# Reading a minibinder's interface with a bacterial HEPN protein

Our target was a bacterial HEPN domain-containing protein, possibly one domain of a longer chain.

Target sequence: MSSPARSGKAGCCMSDLKCARLMLRSAEQDMRSLQILAAEGPEEGFGFHVQQAMEKAFKAWLALLGELYPLTHDLKTLLDRLAECGADVEPWREAERYTPYAVQFRYTGVDPETEAIDRVAAAEAVRTLLAKVAQQLVVAEGGAERG

The site combined a helical surface, including target Cys19, Leu22 and Met23, with loops around Met14 and from Gly66 to Asp74. Facing it was a helical minibinder of 71 residues.

Starting binder: QFSEDMEIGILQYANYMRKLLKKKGLDYTDEELRELLREILEENVKDDDPEFLENPEEIKEEILRRVRESQ

Structure prediction before any mutation:
Amino acid sequence: MSSPARSGKAGCCMSDLKCARLMLRSAEQDMRSLQILAAEGPEEGFGFHVQQAMEKAFKAWLALLGELYPLTHDLKTLLDRLAECGADVEPWREAERYTPYAVQFRYTGVDPETEAIDRVAAAEAVRTLLAKVAQQLVVAEGGAERG
Amino acid sequence: QFSEDMEIGILQYANYMRKLLKKKGLDYTDEELRELLREILEENVKDDDPEFLENPEEIKEEILRRVRESQ
């Protein structure tokens, strides 16, 4: 479906695209941080930035869909909301495992059998998600109606 | 007080609610709604788990409730 292109006043009406842009830029900083940590960084730090990048990307995605996003770190909640909006979230359901990393320190004795993060796979998932959302932002910023 | 991404969310909610309230004949500025939202969030974050924060409909309903009480 095409984005609604409403001609409200610029300062107020650009909030959804502006919010999406700001959130995505923040997620890209988390991507850079997790890349720095990938080889030798502690798992909590790496996982935190993976979680933050995913959370912010999902929030940017919701904002691009014109939706208010939940004010949460729970990736399942964000993915469920995206699904309710018609987004294909199945490729991203694995991200839910990262919710516990949402704070600088671990909340739980995370079950060691659920294991160390596969850092190559996690970084690739973040990269792929950010690329997807960034493309949708580019389309939306170009006026969206032409695609 | 609030993180950057929370501040972005506050802006988005305030703008949405301002437009909704305007359709109901109520004129609020974005600034007024941001301040109301901050009060709501501070009360709910400080005391309780953020379950309230996970539900946009509850946040919207709380804003509406406070607007009705201020009339």
């Amino acid at each position: 479906m095409s984005s609604p292109a409403r001609s409200g006043k610029a300062g107020c009406c650009m909030s959804d695209l502006k919010c999406a842009r700001l959130m995505l830029r923040s997620a890209e900083q988390d991507m850079r941080s997790l890349q720095i940590l990938a080889a030798e960084g502690p798992e909590e730090g790496f996982g935190f930035h993976v979680q933050q990048a995913m959370e912010k990307a999902f929030k940017a995605w919701l904002a691009l869909l014109g939706e208010l996003y939940p004010l949460t770190h729970d990736l399942k909640t964000l993915l469920d909301r995206l699904a309710e909006c018609g987004a294909d979230v199945e490729p991203w359901r694995e991200a839910e495992r990262y919710t516990p990393y949402a704070v600088q320190f671990r909340y739980t004795g995370v079950d060691p059998e659920t294991e160390a993060i596969d850092r190559v796979a996690a970084a690739e998932a973040v990269r792929t998600l950010l690329a997807k959302v960034a493309q949708q932002l580019v389309v939306a910023e170009g006026g969206a109606e032409r695609g | 007080q609030f993180s950057e991404d929370m501040e972005i969310g506050i802006l988005q909610y305030a703008n949405y609610m301002r437009k909704l309230l305007k359709k109901k004949g109520l004129d609020y500025t974005d600034e007024e709604l941001r301040e109301l939202l901050r009060e709501i969030l501070e009360e709910n974050v400080k005391d309780d788990d953020p379950e309230f924060l996970e539900n946009p409909e509850e946040i919207k309903e709380e804003i509406l409730r406070r607007v009705r009480e201020s009339q």

All structures here were computed, and each swap's effect was inferred from prediction rather than measured. Every trial changed the binder and was compared with the parent sequence, the best design up to that point.

## Trial 1

We began with Pro56 to Leu, in the binder's fourth helix, where proline rested against target Leu68 and Pro70. Applied to the parent sequence, the swap was predicted to disfavor binding. No reliable pose emerged, so the contacts could not tell us why.

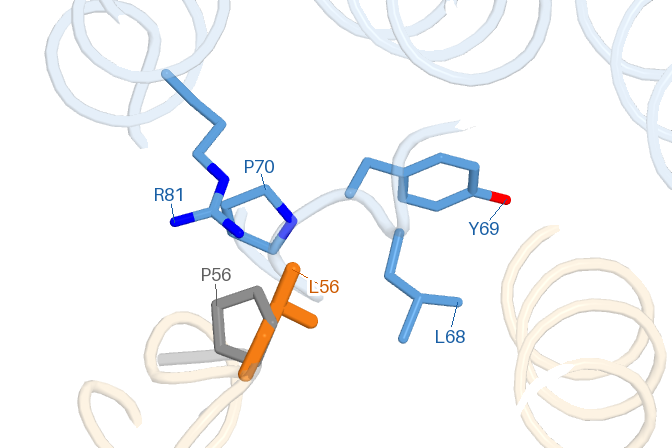
Pro56 to Leu, overlaid on the parent's pose near target Leu68 and Pro70, with the old side chain gray, the new one orange and target residues blue. In every panel, a dashed line is a polar contact in that particular model; the description keeps to bonds found in a majority of the models.

## Trial 2

Next came Tyr13 to Leu and Asn15 to His, both in the first helix. The tyrosine lay against target Leu68 and Leu71 and hydrogen-bonded to the Tyr69 backbone; the asparagine had no stable partner. With these included, the binder was expected to fall far below the parent. Its placement was uncertain. Leucine cannot supply that hydrogen bond, a possible cause, although neither swap was isolated.

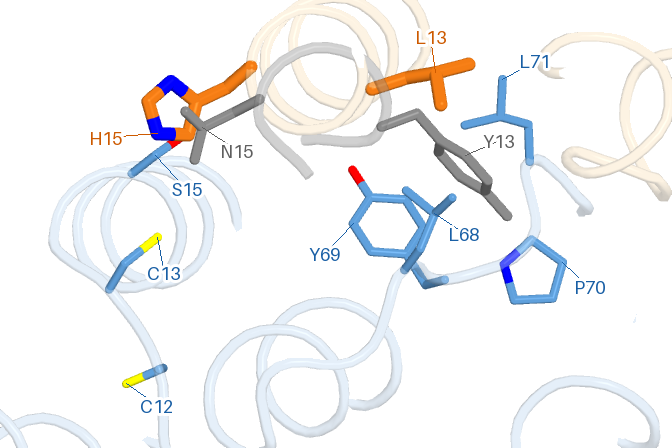
Tyr13 to Leu and Asn15 to His, near target Ser15, Leu68, Tyr69 and Leu71.

## Trial 3

This trial paired Asp5 to Met with Asn15 to Arg. The aspartate only grazed target Met23 and Tyr69, and the asparagine was unengaged. My read of the prediction: probably a large gain in affinity.

Methionine settled against target Met23, Glu55, Lys56 and Lys59, while arginine formed a salt bridge with target Asp16, despite the like charge of nearby Lys18. Binder Glu4 also gained a hydrogen bond to target Ser26. Added packing and charge pairing could both have helped, and both swaps were carried forward.

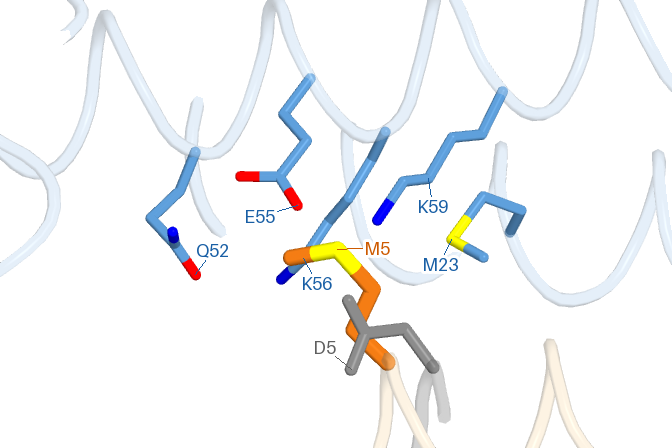
Asp5 to Met, beside target Met23, Glu55, Lys56 and Lys59.

## Trial 4

Further along the first helix came Tyr16 to Met, where the ring touched target Met14 and Leu68. Following this swap, the modelled complex showed impaired binding. Methionine kept target Leu68 but exchanged Met14 for Cys12, perhaps a poorer fit in this particular parent.

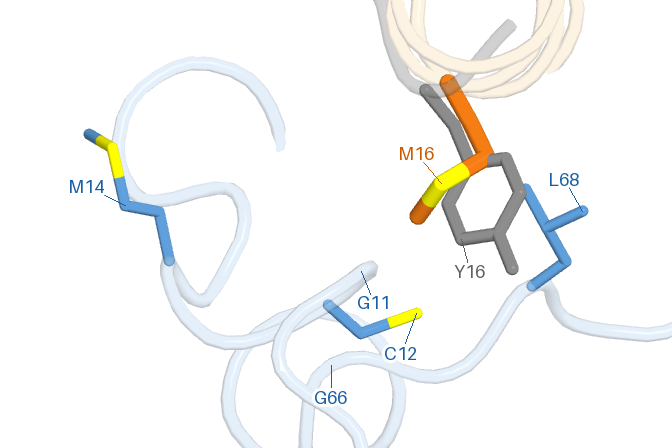
Tyr16 to Met, near target Cys12, Met14 and Leu68.

## Trial 5

With Pro56 to Ile, we returned to the proline facing target Leu68 and Pro70. The model suggested this likely left complex formation unaffected, and proline stayed. Isoleucine additionally reached target Tyr69 and Arg81, but binder Gly9 lost its backbone hydrogen bond to Tyr69, possibly an even trade. Why leucine had fared differently remained unclear.

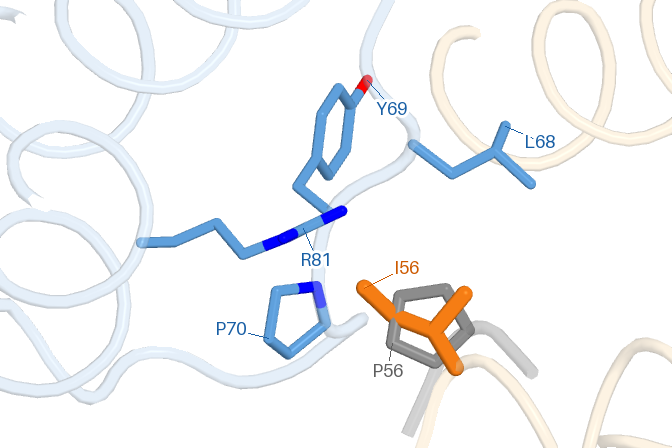
Pro56 to Ile, among target Leu68, Tyr69, Pro70 and Arg81.

## Trial 6

Gly9 to Tyr changed that first-helix glycine, whose backbone bonded to target Tyr69. Applied to the parent, it strongly disfavored predicted binding. The ring touched target Tyr69 and Leu71, but the backbone bond vanished, as did binder Tyr13's contact with Leu71 and binder Glu4's bond to target Ser26. The added bulk probably pushed the helix out of place.

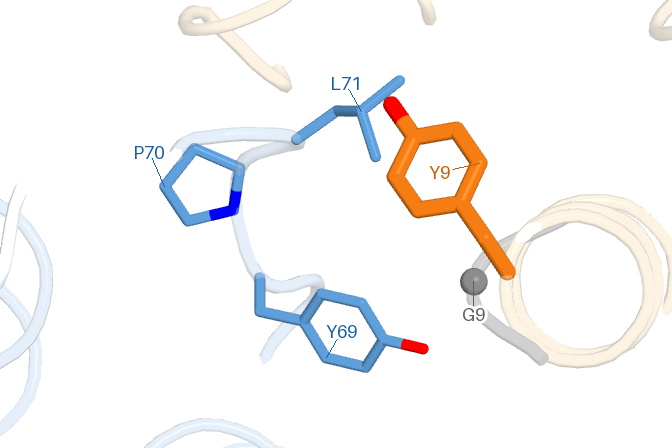
Gly9 to Tyr, beside target Tyr69 and Leu71.

## Trial 7

Lys19 to Arg came with Asp30 to Glu. The lysine leaned on target Met14; the aspartate, in the second helix, had no lasting target contact. With both included, the binder was predicted to outbind the parent, and both were retained.

Arginine still touched target Met14, and glutamate remained unengaged. Binder Pro56 gained target Tyr69, while binder Gly9 lost its bond to it. These shifts did not clearly explain the result.

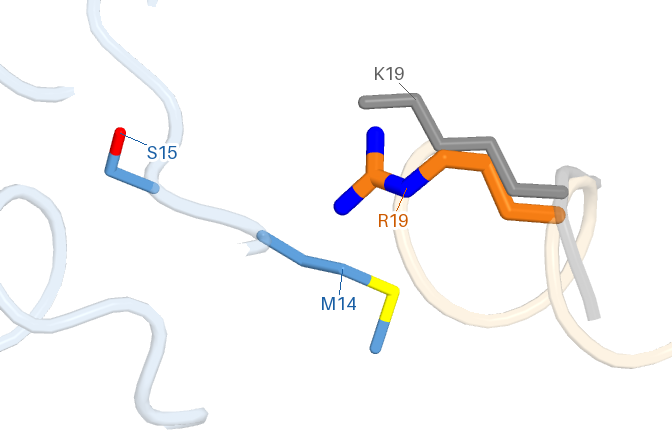
Lys19 to Arg, near target Met14 and Ser15.

## Trial 8

Then came Gln12 to His. This first-helix glutamine touched target Asp16, Cys19, Leu68 and Tyr69 and hydrogen-bonded to the Glu67 backbone. I read the model as showing a probable affinity gain, and histidine joined the parent sequence.

It preserved those contacts, reached target Ala63 and added a hydrogen bond to Asp16. A flat ring with polar nitrogens plausibly suited a pocket offering both greasy surfaces and hydrogen-bond partners.

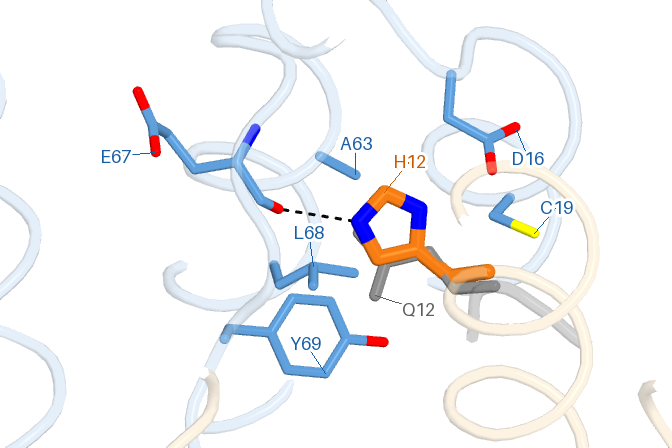
Gln12 to His, among target Asp16, Cys19, Ala63, Glu67, Leu68 and Tyr69.

## Trial 9

His12 to Asn altered that same pocket, alongside Pro56 to Ile against target Leu68, Tyr69 and Pro70. Following these swaps, computed binding weakened. Isoleucine again added target Arg81. Asparagine held target Asp16 and Cys19 but lost Ala63, Glu67, Leu68 and Tyr69. Since isoleucine had been neutral in an earlier parent, asparagine's short reach was the likelier cause.

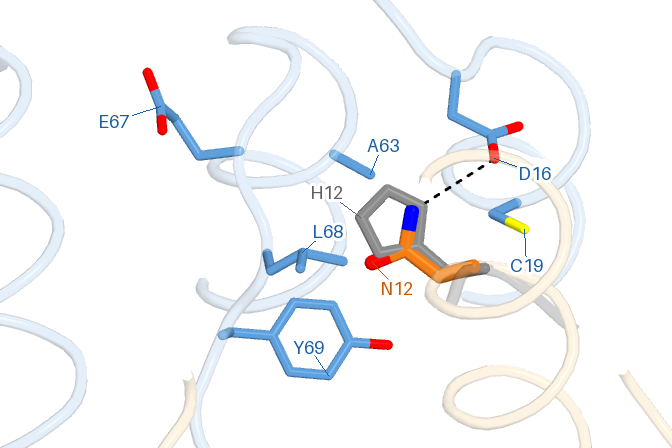
His12 to Asn, near target Asp16, Cys19, Glu67 and Leu68.

## Trial 10

Arg15 to Glu reversed the charge that paired with target Asp16 and sat near Lys18. This likely disfavored complex formation, according to the prediction. Glutamate bridged to target Lys18 instead, but binder Leu11 lost target Lys18 and Cys19, and binder His12 no longer packed against target Asp16. Apparently the new salt bridge could not compensate for the loosened neighbors.

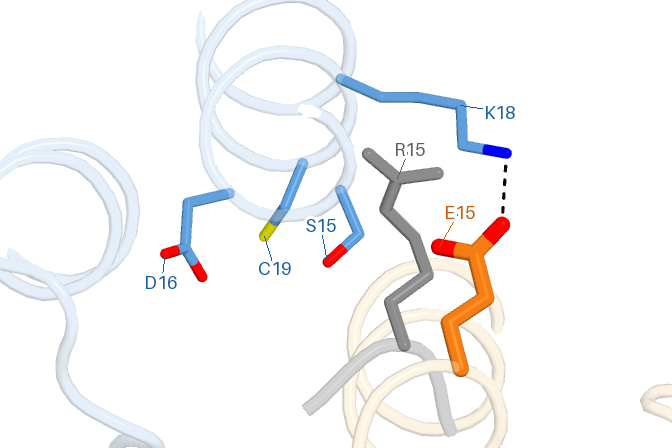
Arg15 to Glu, beside target Ser15, Asp16 and Lys18.

## Trial 11

Tyr16 to Met returned, with the tyrosine now touching target Cys12 and Leu68. Applied to this parent, it was computed to be binding-neutral and was not adopted. Methionine met target Gly66 and Leu68, while binder Arg19 gained hydrogen bonds to the backbone of target Met14 and Ser15. Set beside trial 4, this suggested the swap's cost depended on its surroundings.

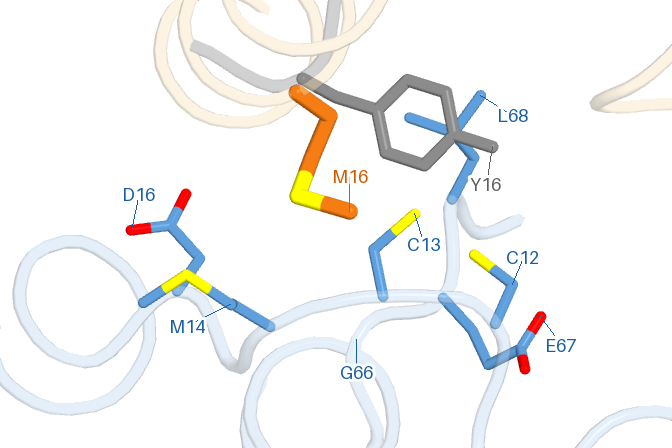
Tyr16 to Met, near target Cys12, Gly66 and Leu68.

## Trial 12

Here Tyr13 to Leu accompanied Lys60 to Phe. Both original residues touched target Leu68, and the tyrosine also held Leu71 and the Tyr69 backbone. With these included, the binder was expected to underperform the parent badly. Leucine retained the packing without the hydrogen bond, and phenylalanine found no steady partner. Echoing trial 2, this pointed toward the tyrosine's hydroxyl, though either swap could have contributed.

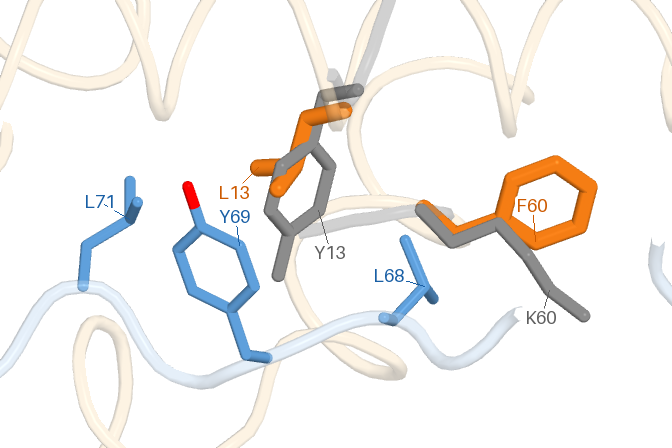
Tyr13 to Leu and Lys60 to Phe, near target Leu68, Tyr69 and Leu71.

## Trial 13

The second helix received Glu30 to Lys and Leu41 to Glu. Only the leucine had a steady contact, with target Leu71. My reading of the model: probably a large loss in affinity. Neither replacement engaged the target. Putting a charge beside greasy Leu71 seemed the likelier problem, but the swaps were not separated.

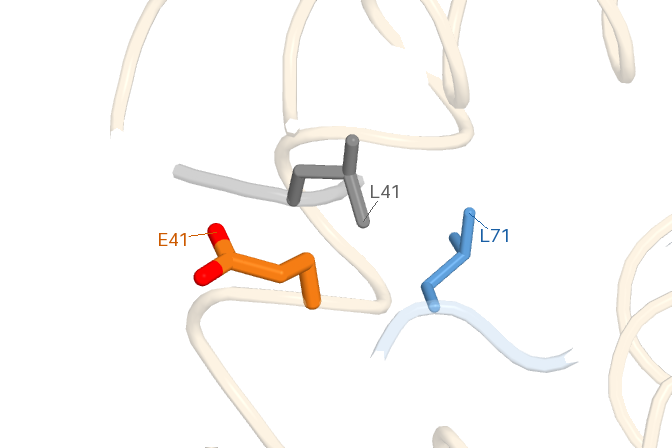
Leu41 to Glu, beside target Leu71.

## Trial 14

Met5 to Phe was combined with Tyr13 to Lys. Methionine lay among target Met23, Glu55, Lys56 and Lys59, while tyrosine gripped the Leu68 to Leu71 loop. Following these swaps, predicted binding was severely impaired. With no trustworthy pose, I could only suspect a rigid ring crowding methionine's place, a charge against the leucines, or both.

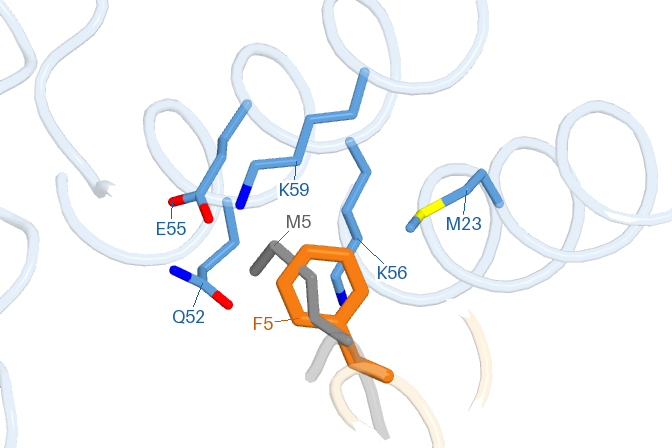
Met5 to Phe, near target Met23, Glu55, Lys56 and Lys59.

## Trial 15

Leu53 to Phe, in the third helix, came with Ile59 to Asp, in the fourth. Both original residues packed against target Leu71, and binder Leu53 also shared a backbone hydrogen bond with it. In the model, the pair likely disfavored complex formation, and heavily. Phenylalanine preserved both interactions, whereas aspartate lost contact, suggesting that the charge disrupted the nonpolar cluster around target Leu71.

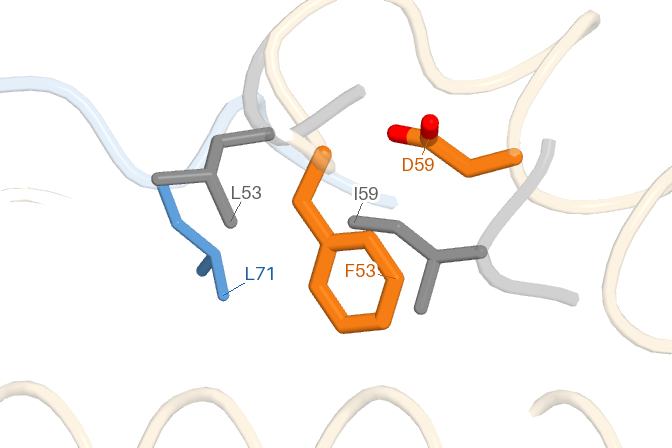
Leu53 to Phe and Ile59 to Asp, around target Leu71.

## Trial 16

Arg15 to Leu and Pro56 to Ala changed the partners of target Asp16 and Lys18, and of Leu68, Tyr69 and Pro70, respectively. Applied to the parent, they disfavored computed binding. Leucine touched only target Ser15, alanine missed target Pro70, and binder His12 lost its bond to target Glu67. Either the missing salt bridge or the thinner packing could have been responsible.

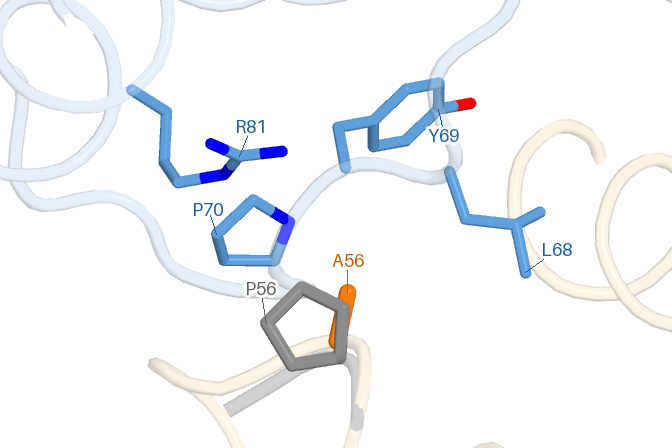
Pro56 to Ala, near target Leu68, Tyr69 and Pro70.

## Trial 17

Arg15 to Ile came with Ile59 to Val, at the residues contacting target Asp16 and Leu71, respectively. With both included, the binder was predicted to trail the parent by far. The new isoleucine reached only target Ser15, and binder His12 lost its hold on target Asp16. Valine, a carbon shorter than its predecessor, slipped off target Leu71. Weakening both regions probably compounded the cost.

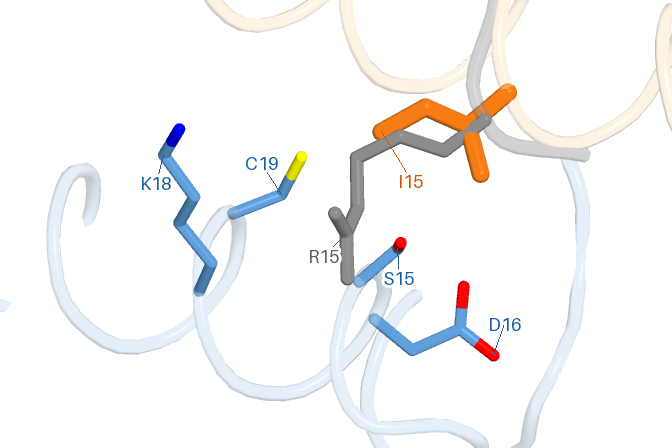
Arg15 to Ile, beside target Ser15, Asp16 and Lys18.

## Trial 18

Ile8 to Glu was paired with Arg19 to Phe. The isoleucine nestled against target Cys19, Leu22 and Met23, and the arginine against Met14. Here I read the prediction as a probable steep drop in affinity. Phenylalanine kept target Met14, but glutamate retained only Met23, and binder Met5 shifted toward target Leu71 and Thr72. A charge on this nonpolar patch was my main suspect, though it was never tested alone.

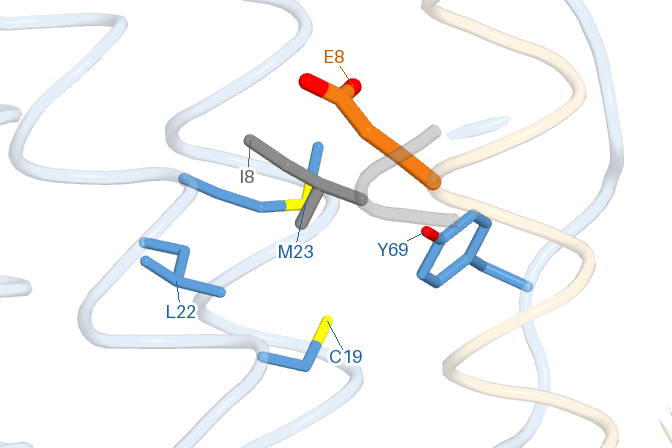
Ile8 to Glu, facing target Cys19, Leu22 and Met23.

## Trial 19

Tyr16 to Met was joined by Leu53 to Phe. The tyrosine touched target Cys12 and Leu68, and the leucine held target Leu71. Following these swaps, the complex showed essentially unchanged predicted binding, so the parent stayed. Methionine again met target Gly66 and Leu68, and phenylalanine kept the packing and backbone bond. This tolerance further implicated Ile59 to Asp in trial 15.

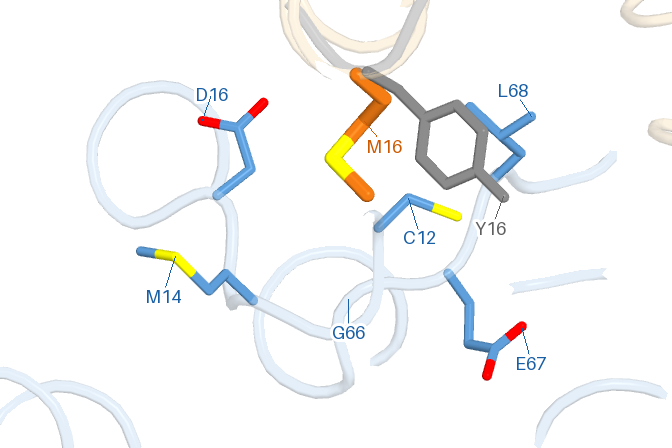
Tyr16 to Met, near target Cys12, Gly66 and Leu68.

## What the target wanted

The best design came from trial 8 and carried Asp5 to Met, Gln12 to His, Asn15 to Arg, Lys19 to Arg and Asp30 to Glu. Its interface was confidently modelled, and its predicted binding far exceeded the starting design's.

Final binder: QFSEMMEIGILHYARYMRRLLKKKGLDYTEEELRELLREILEENVKDDDPEFLENPEEIKEEILRRVRESQ

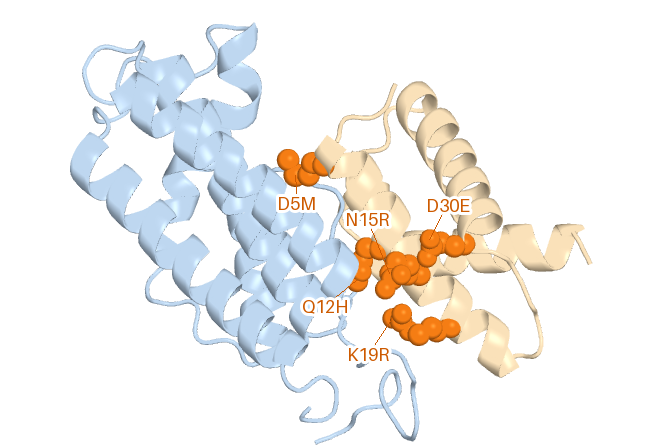
The final complex, with the target pale blue, the binder pale orange and side chains that differ from the start as orange spheres.

Along the binder's first helix, the predictions favored flexible Met5 and nonpolar Ile8 against target Met23, tiny Gly9 beside target Tyr69, and His12 with Arg15 engaging target Asp16. They favored Tyr13 for combining packing with a hydrogen bond to the target backbone, and binder Leu41, Leu53 and Ile59 as a nonpolar cradle for target Leu71. Binder positions 16, 53 and 56 sometimes tolerated other nonpolar residues, without gain.

Much of this evidence came from paired swaps, but the predictions argued against bulk at binder position 9, a shorter side chain at 12 or 59, replacing Tyr13 or Arg15, and placing acids on the target's greasy patches.